The target was a STAS/SEC14 domain-containing protein from a Cytophagales bacterium: MVQTSEVLFENRSITLAWDHKGQFLHVEWKGFANNEGYREILLKQIELTREKRARRILYDLRNMGVVSRDNQAYTNEEYFPAVSRAGNKVAAIVVPENVFGEMSVSAIMGARNEALFQAQIFDDPGPAKAWLEKT

The starting binder was a nanobody (VHH): QVQLQESGGGLEQPGGSLRLSCATSGVIANIKIIGWYRQAPGKQRELVATFGVKGKPYYADFVEGRFTISRDNAKNTVYLQMNGLRPEDTAVYYCHAFLRRKSTRRFSEYWGQGTQVTVSS

Predicted complex (target, then binder):
Amino acid sequence: MVQTSEVLFENRSITLAWDHKGQFLHVEWKGFANNEGYREILLKQIELTREKRARRILYDLRNMGVVSRDNQAYTNEEYFPAVSRAGNKVAAIVVPENVFGEMSVSAIMGARNEALFQAQIFDDPGPAKAWLEKT
Amino acid sequence: QVQLQESGGGLEQPGGSLRLSCATSGVIANIKIIGWYRQAPGKQRELVATFGVKGKPYYADFVEGRFTISRDNAKNTVYLQMNGLRPEDTAVYYCHAFLRRKSTRRFSEYWGQGTQVTVSS
């Protein structure tokens, strides 16, 4: 079986991979990142989005924890515009399973500039991936 | 399709109270993620309070115990009781919901039109 996914970056908090079949950046959170680590990860996502010309991003946030208010603002004010400029047009978001992560992601998504990219929120990576591949 | 309509905004003095209402056109018991955001002029829209997937209320840190979110499933209405109002609470308050669709496991996002809350300085 030919592996369709290529790990581009990995640390304790996250795996960033390129899905060759679906042509999307796969963002898989694995745990907690402190405030500085969170921003470093977002900067890496912008870099990889530009490098791969990733029109599509899958955010698998099931294991993501709380995001500070400052980093929620950073995500909306700095990250989304920058990743959009890097080429991202479509995102599928799989919501965190824990209540603190869910609240953080809901706050980010509710405050986002909807003009920057098309987004669809899911509770499972299967349907999210299928939707992303067709969009 | 769910429609959300806010009411209860207005002008108030510091220390005063207001109760915001969000009437829904759907059966609110089926809407797990529903709550309130606000946006002041020139600022980013921010979460105030919301019910999460498991039905527990969650509040932004700036609320500091002053606001209470509640719901009345029989009336298909979500409320925000705002006490101890401050000038920095001046904003348009929006009702917001994510509705999960079982067949696709997608969340559809719905916003109200907003209601103005103004707290004099």
């Amino acid at each position: 079986m030919v592996q369709t996914s290529e790990v581009l970056f990995e640390n304790r908090s996250i795996t960033l991979a390129w899905d060759h079949k679906g042509q999307f950046l796969h963002v898989e959170w694995k745990g907690f990142a402190n405030n500085e680590g969170y921003r470093e990860i977002l900067l890496k996502q912008i870099e990889l989005t530009r490098e791969k010309r990733a029109r599509r991003i899958l955010y698998d946030l099931r294991n993501m924890g709380v995001v500070s208010r400052d980093n929620q603002a950073y995500t909306n004010e700095e990250y989304f515009p920058a990743v959009s400029r890097a080429g991202n047009k479509v995102a599928a978001i799989v919501v965190p399973e824990n209540v603190f992560g869910e609240m953080s992601v809901s706050a980010i998504m509710g405050a986002r500039n909807e003009a920057l990219f098309q987004a669809q929120i899911f509770d499972d990576p299967g349907p999210a991936k299928a939707w992303l591949e067709k969009t | 399709q769910v429609q959300l309509q806010e009411s209860g905004g207005g002008l108030e003095q510091p220390g005063g109270s207001l109760r915001l209402s969000c009437a829904t056109s759907g059966v609110i018991a089926n809407i797990k993620i529903i709550g309130w955001y606000r946006q002041a002029p020139g600022k980013q829209r921010e979460l105030v309070a919301t019910f999460g997937v498991k039905g527990k209320p969650y509040y932004a840190d700036f609320v500091e115990g002053r606001f209470t979110i509640s719901r009345d499933n029989a009336k298909n209405t979500v409320y925000l009781q705002m006490n101890g109002l401050r000038p920095e609470d001046t904003a348009v308050y929006y009702c917001h919901a994510f509705l999960r669709r079982k067949s696709t496991r997608r969340f559809s996002e719905y916003w109200g039109q907003g209601t103005q809350v103004t707290v004099s300085s």

The site combined a helical surface, running from target V99 to E114, with a strand at Q120 to F122 and the acidic loop residues D123 and D124. The nanobody's CDR1, CDR2 and framework lay against the helical surface, while CDR3 paired with the strand. Residues are numbered sequentially along each chain, not by an antibody scheme. All structures and changes in binding described here were computed, not measured.

## Step 1: Position 106

R106->I ranked worse than the starting design. In CDR3, the long arginine had rested against target Q120, F122 and W131. A shorter, branched side chain may have covered that patch less well, but the variant had no reliable pose to confirm this.

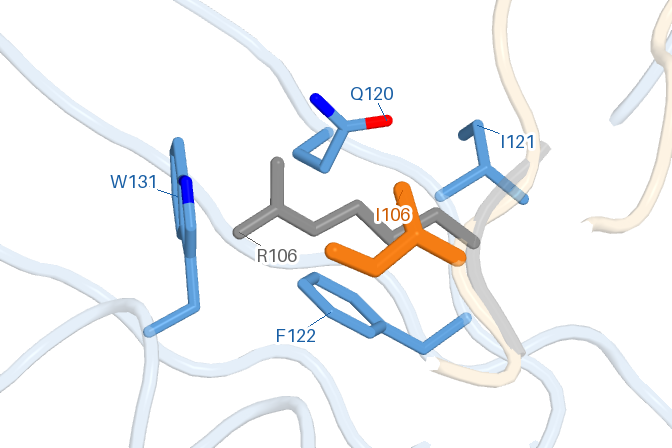
R106->I near target Q120, F122 and W131, with the old side chain gray, the new one orange and target residues blue. Dashes in these pictures mark polar contacts in a single prediction; the text follows the consensus of the predictions, so the two can differ.

## Step 2: Positions 106 and 107

R106->Y + F107->L also ranked worse than the start. Binder F107 had touched target V95 and I121 to D123, while its backbone hydrogen-bonded to the strand. The variant could not be placed with confidence, and the two mutations' effects could not be separated.

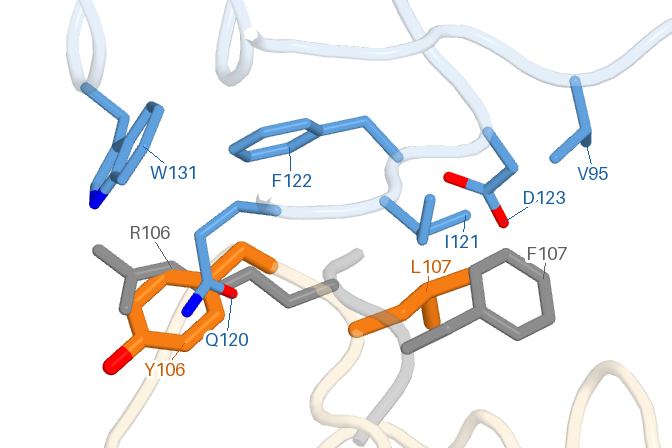
R106->Y + F107->L beside target V95, Q120 to D123 and W131.

## Step 3: Position 107

F107->I ranked far better and became the current lead. Isoleucine kept the packing against target V95, I121 and F122 and the backbone bonds to the strand, giving up only the contact with D123. Beta-branched residues favor strand geometry, so it plausibly suited this pairing while still covering the hydrophobic patch. Contacts shifted elsewhere too, including a new salt bridge from framework D61 to target R69.

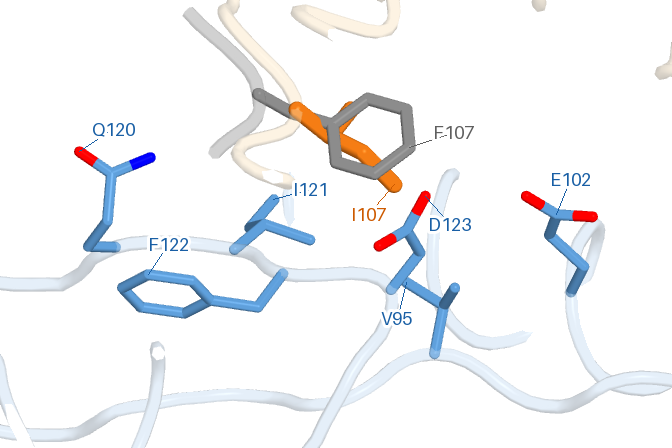
F107->I among target V95, I121, F122 and D123.

## Step 4: Positions 54, 58 and 106

K54->R + Y58->V + R106->L ranked far worse than the current lead. In CDR2, K54 had touched target V99 and Y58 had hydrogen-bonded to target R69, while binder R106 lay against the strand. A valine side chain cannot make that hydrogen bond, but without a dependable pose the cause remained open.

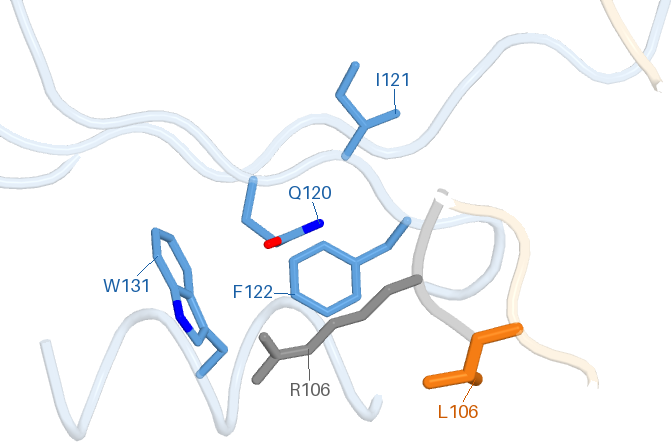
R106->L near target Q120, F122 and W131, with the variant laid onto the earlier design's pose.

## Step 5: Positions 54, 105 and 106

K54->R + R105->H + R106->I ranked better and was carried forward. Binder R54 still touched target V99, and I106 still met Q120 and F122. Binder H105 traded a salt bridge to target D123 for a hydrogen bond, keeping the backbone pairing and the packing on D123, D124 and P127.

These similar contacts did not explain the gain. R106->I had hurt on its own in step 1, so its effect apparently depended on context or was outweighed here.

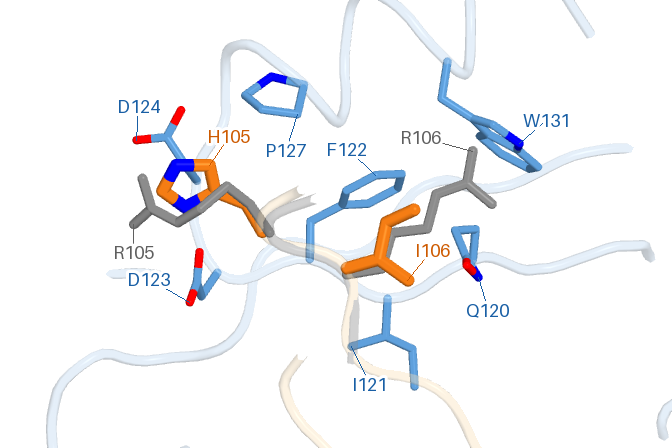
R105->H + R106->I along target Q120 to D124 and P127.

## Step 6: Positions 33 and 98

I33->L + F98->Y ranked about the same, and the current lead stayed. In CDR1, leucine settled against target E102 and M103, where isoleucine had only grazed M103 and S106. In CDR3, tyrosine met target S106 and I121 just as phenylalanine had. These conservative swaps seemed to be tolerated together.

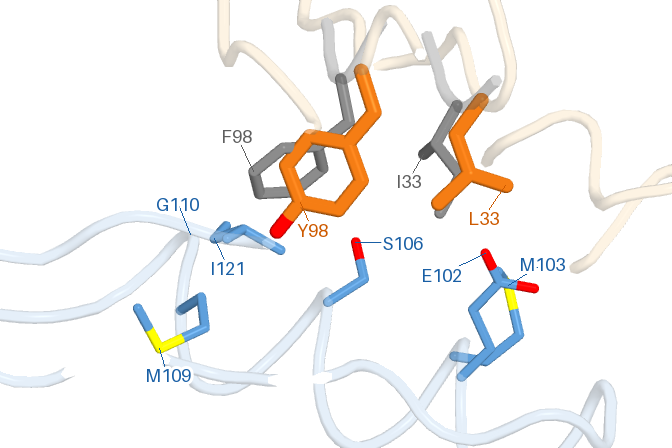
I33->L + F98->Y near target E102, M103, S106 and I121.

## Step 7: Position 56

K56->N left the ranking essentially unchanged and was not kept. Neither side chain at this CDR2 position made lasting contact with the target, which probably explains why removing the charge mattered so little.

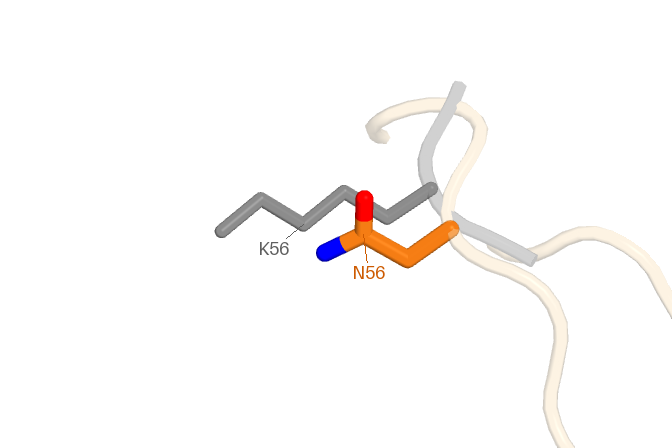
K56->N, with no target residue close enough to be drawn.

## Step 8: Positions 32 and 58

With K32->R + Y58->N, the design ranked better and took over as the current lead. In CDR1, arginine kept the salt bridge to target E102 and also packed against it. Binder N58 hydrogen-bonded to target R69, whereas tyrosine in the preceding lead had rested on M103.

Binder I33 also gained packing on target E102, M103 and S106, although CDR2 lost its contacts with V99. A closer fit of CDR1 may have helped, but neither mutation was tested alone.

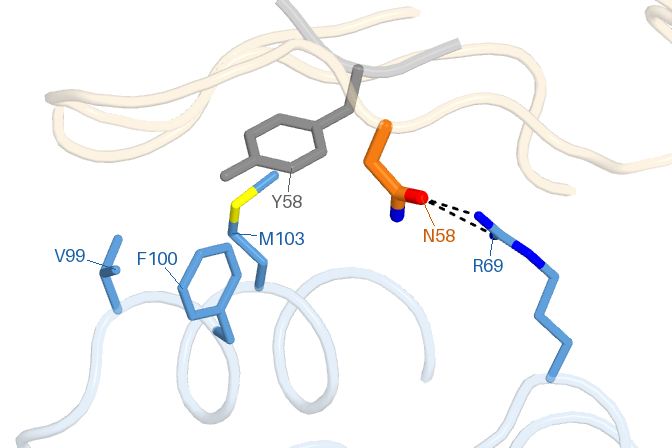
Y58->N near target R69, V99, F100 and M103.

## Step 9: Position 100

R100->F ranked worse. This CDR3 arginine had formed a salt bridge with target D123, and phenylalanine kept only the packing. A nonpolar ring was probably a poor neighbor for a carboxylate.

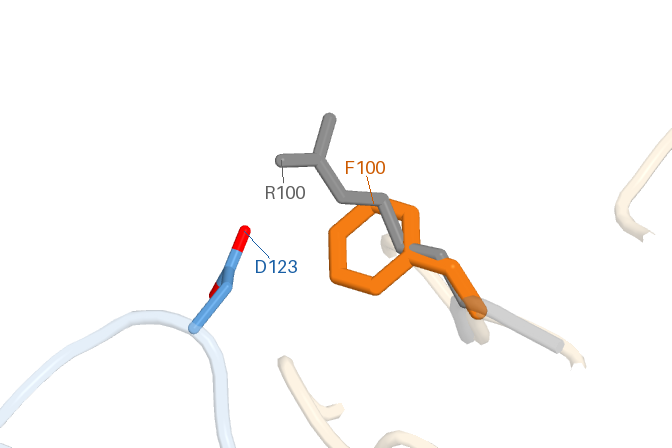
R100->F beside target D123.

## Step 10: Positions 32, 100 and 109

The combination R32->Y + R100->N + E109->N ranked far worse. Binder Y32 and N100 made hydrogen bonds in place of the salt bridges to target E102 and D123. In CDR3, N109 lost glutamate's salt bridge to target R112 and its packing on I121, and only brushed E114. Neutral side chains apparently could not replace these charge pairs all at once, though no single loss could be blamed.

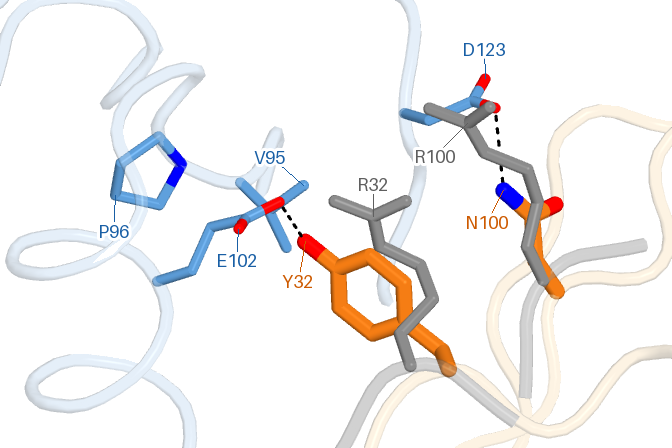
R32->Y + R100->N with target V95, P96, E102 and D123.

## Step 11: Positions 52, 59 and 98

G52->K + Y59->Q + F98->A ranked far worse. In CDR2, lysine reached target P96, V99 and E102, forming a salt bridge with the last, where glycine had only skimmed M103. However, binder Q59 lost the backbone hydrogen bond to target R69, and A98 lost the ring's packing on S106, M109 and I121. Binder I107 also came away from target V95. The lost packing may have outweighed the new charge pair.

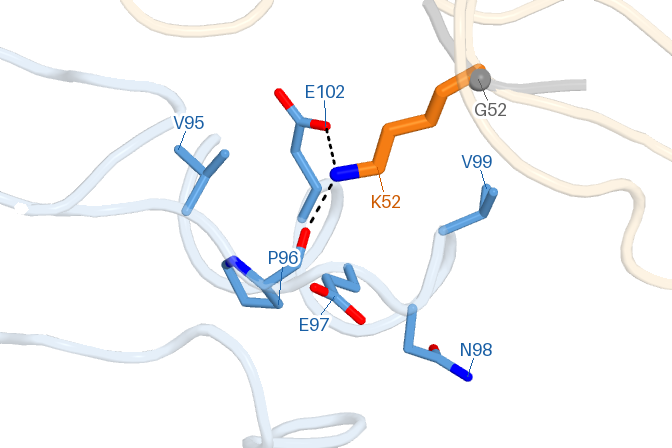
G52->K near target P96, V99 and E102, with the old binder laid onto the new pose.

## Step 12: Positions 52 and 56

G52->N + K56->N ranked better, and both mutations entered the current lead. The old residues had each only grazed target M103. Now binder N52 packed against M103 and N56 against target F100, while R54 regained target V99.

The compact asparagines seemed to seat CDR2 more closely on the helix. K56->N had made no difference in step 7, which hinted at a role for N52, but that was in an earlier lead and G52->N was never tested alone.

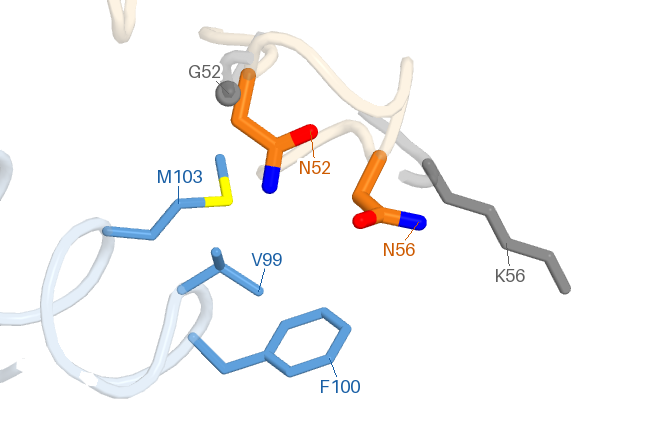
G52->N + K56->N against target V99, F100 and M103.

## Step 13: Positions 32 and 105

R32->N + H105->V ranked far worse, and no trustworthy pose emerged. Asparagine could not reproduce the salt bridge from binder R32 to target E102, nor valine the side-chain hydrogen bond from binder H105 to target D123. Losing polar partners for both acidic residues was a plausible, unconfirmed cause.

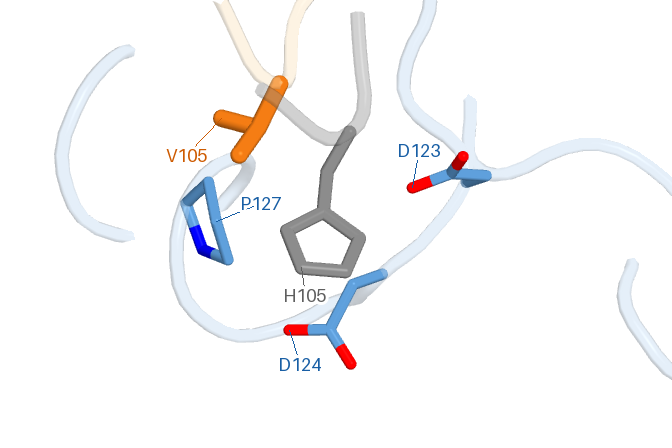
H105->V near target D123, D124 and P127.

## Step 14: Positions 59 and 100

Y59->P + R100->H ranked about level with the current lead and was not adopted. Binder P59 preserved the backbone hydrogen bond to target R69, so that bond did not need tyrosine. Binder H100 lost the salt bridge and scarcely reached target D123. That bridge was therefore not indispensable, although proline or a new contact between binder D61 and target R69 might have offset its loss.

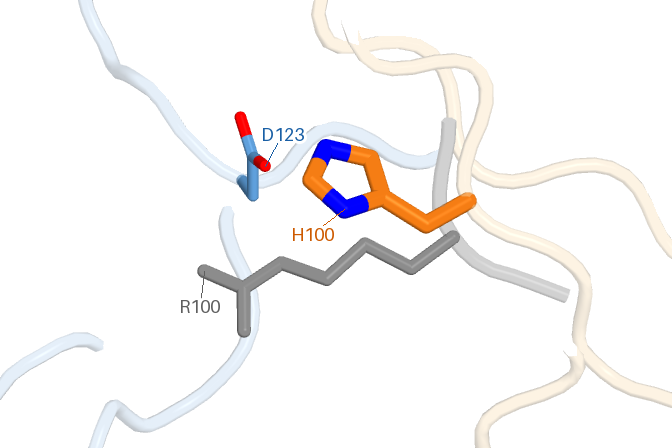
R100->H beside target D123.

## Step 15: Positions 59 and 107

For Y59->W + I107->T, the ranking was far worse. Binder W59 kept the backbone bond to target R69. Binder T107 still paired with and touched target I121, but lost V95 and F122. Threonine is beta-branched like isoleucine but smaller and polar, which suggested that this position needed hydrophobic bulk as well as strand geometry. Tryptophan may also have contributed.

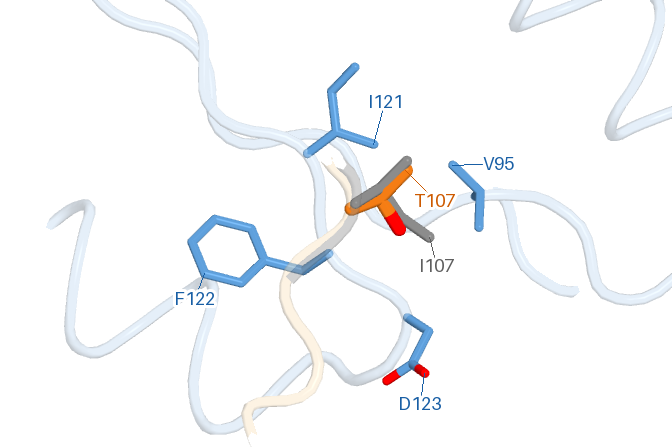
I107->T among target V95, I121, F122 and D123.

## Step 16: Position 100

R100->F, now made in the lead from step 12, ranked far worse. Packing against target D123 again replaced the salt bridge. In addition, binder R32, I33 and Y37 lost some packing on the helical surface, and binder E109 lay near the like-charged target E114. Given the tolerance of histidine in step 14, the trouble may have been a nonpolar ring beside the acid, more than lost charge alone.

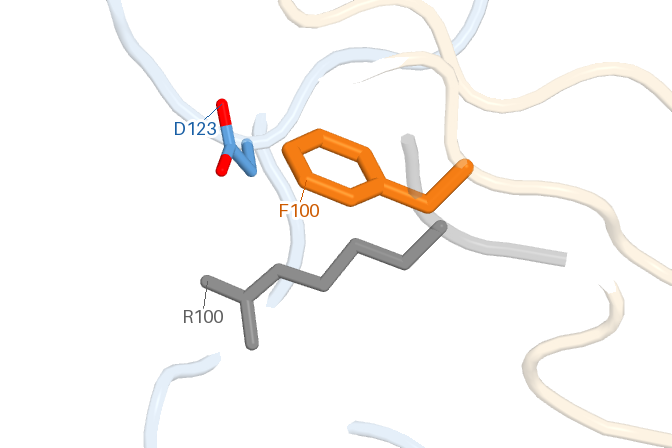
R100->F next to target D123.

## The overall best design

The design from step 12 was the best, ranking far better than the start with a confidently predicted interface. It carried K32->R + G52->N + K54->R + K56->N + Y58->N + R105->H + R106->I + F107->I.

Its sequence was: QVQLQESGGGLEQPGGSLRLSCATSGVIANIRIIGWYRQAPGKQRELVATFNVRGNPNYADFVEGRFTISRDNAKNTVYLQMNGLRPEDTAVYYCHAFLRRKSTHIISEYWGQGTQVTVSS

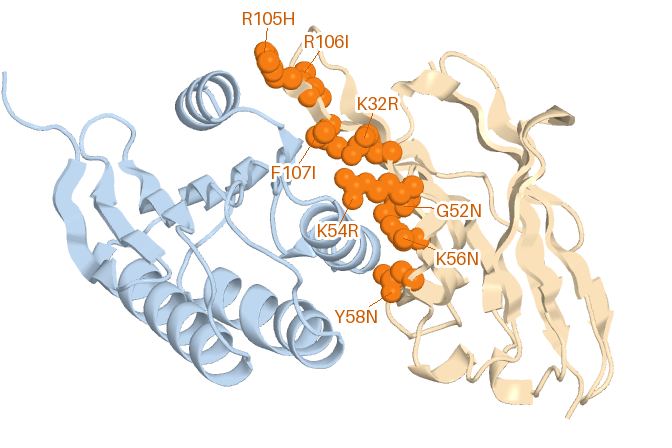
The final complex, with the target pale blue, the binder pale orange and side chains that differ from the start shown as orange spheres.

## What the target wanted

The predictions favored a CDR3 paired backbone to backbone with target I121 and D123. The clearest gain came from isoleucine at binder position 107, a branched hydrophobic side chain against target V95, I121 and F122. An aromatic ring at binder position 98 packed alongside it, while the preference at 106 depended on context.

Around this core, the predictions favored charged or polar partners: binder R32 for target E102, R100 and H105 for D123, E109 for R112, and N58 and D61 for R69. On the helical surface, the best design placed compact asparagines at binder positions 52 and 56 against target M103 and F100. Binder I33 and framework Y37, R45, L47 and W111 also held that surface, although these framework residues were never varied.

The clearest thing to avoid was phenylalanine at binder position 100. With less certainty, because the mutations came in groups, the predictions also disfavored removing the ring at 98, placing a small polar residue at 107, or stripping several salt bridges together.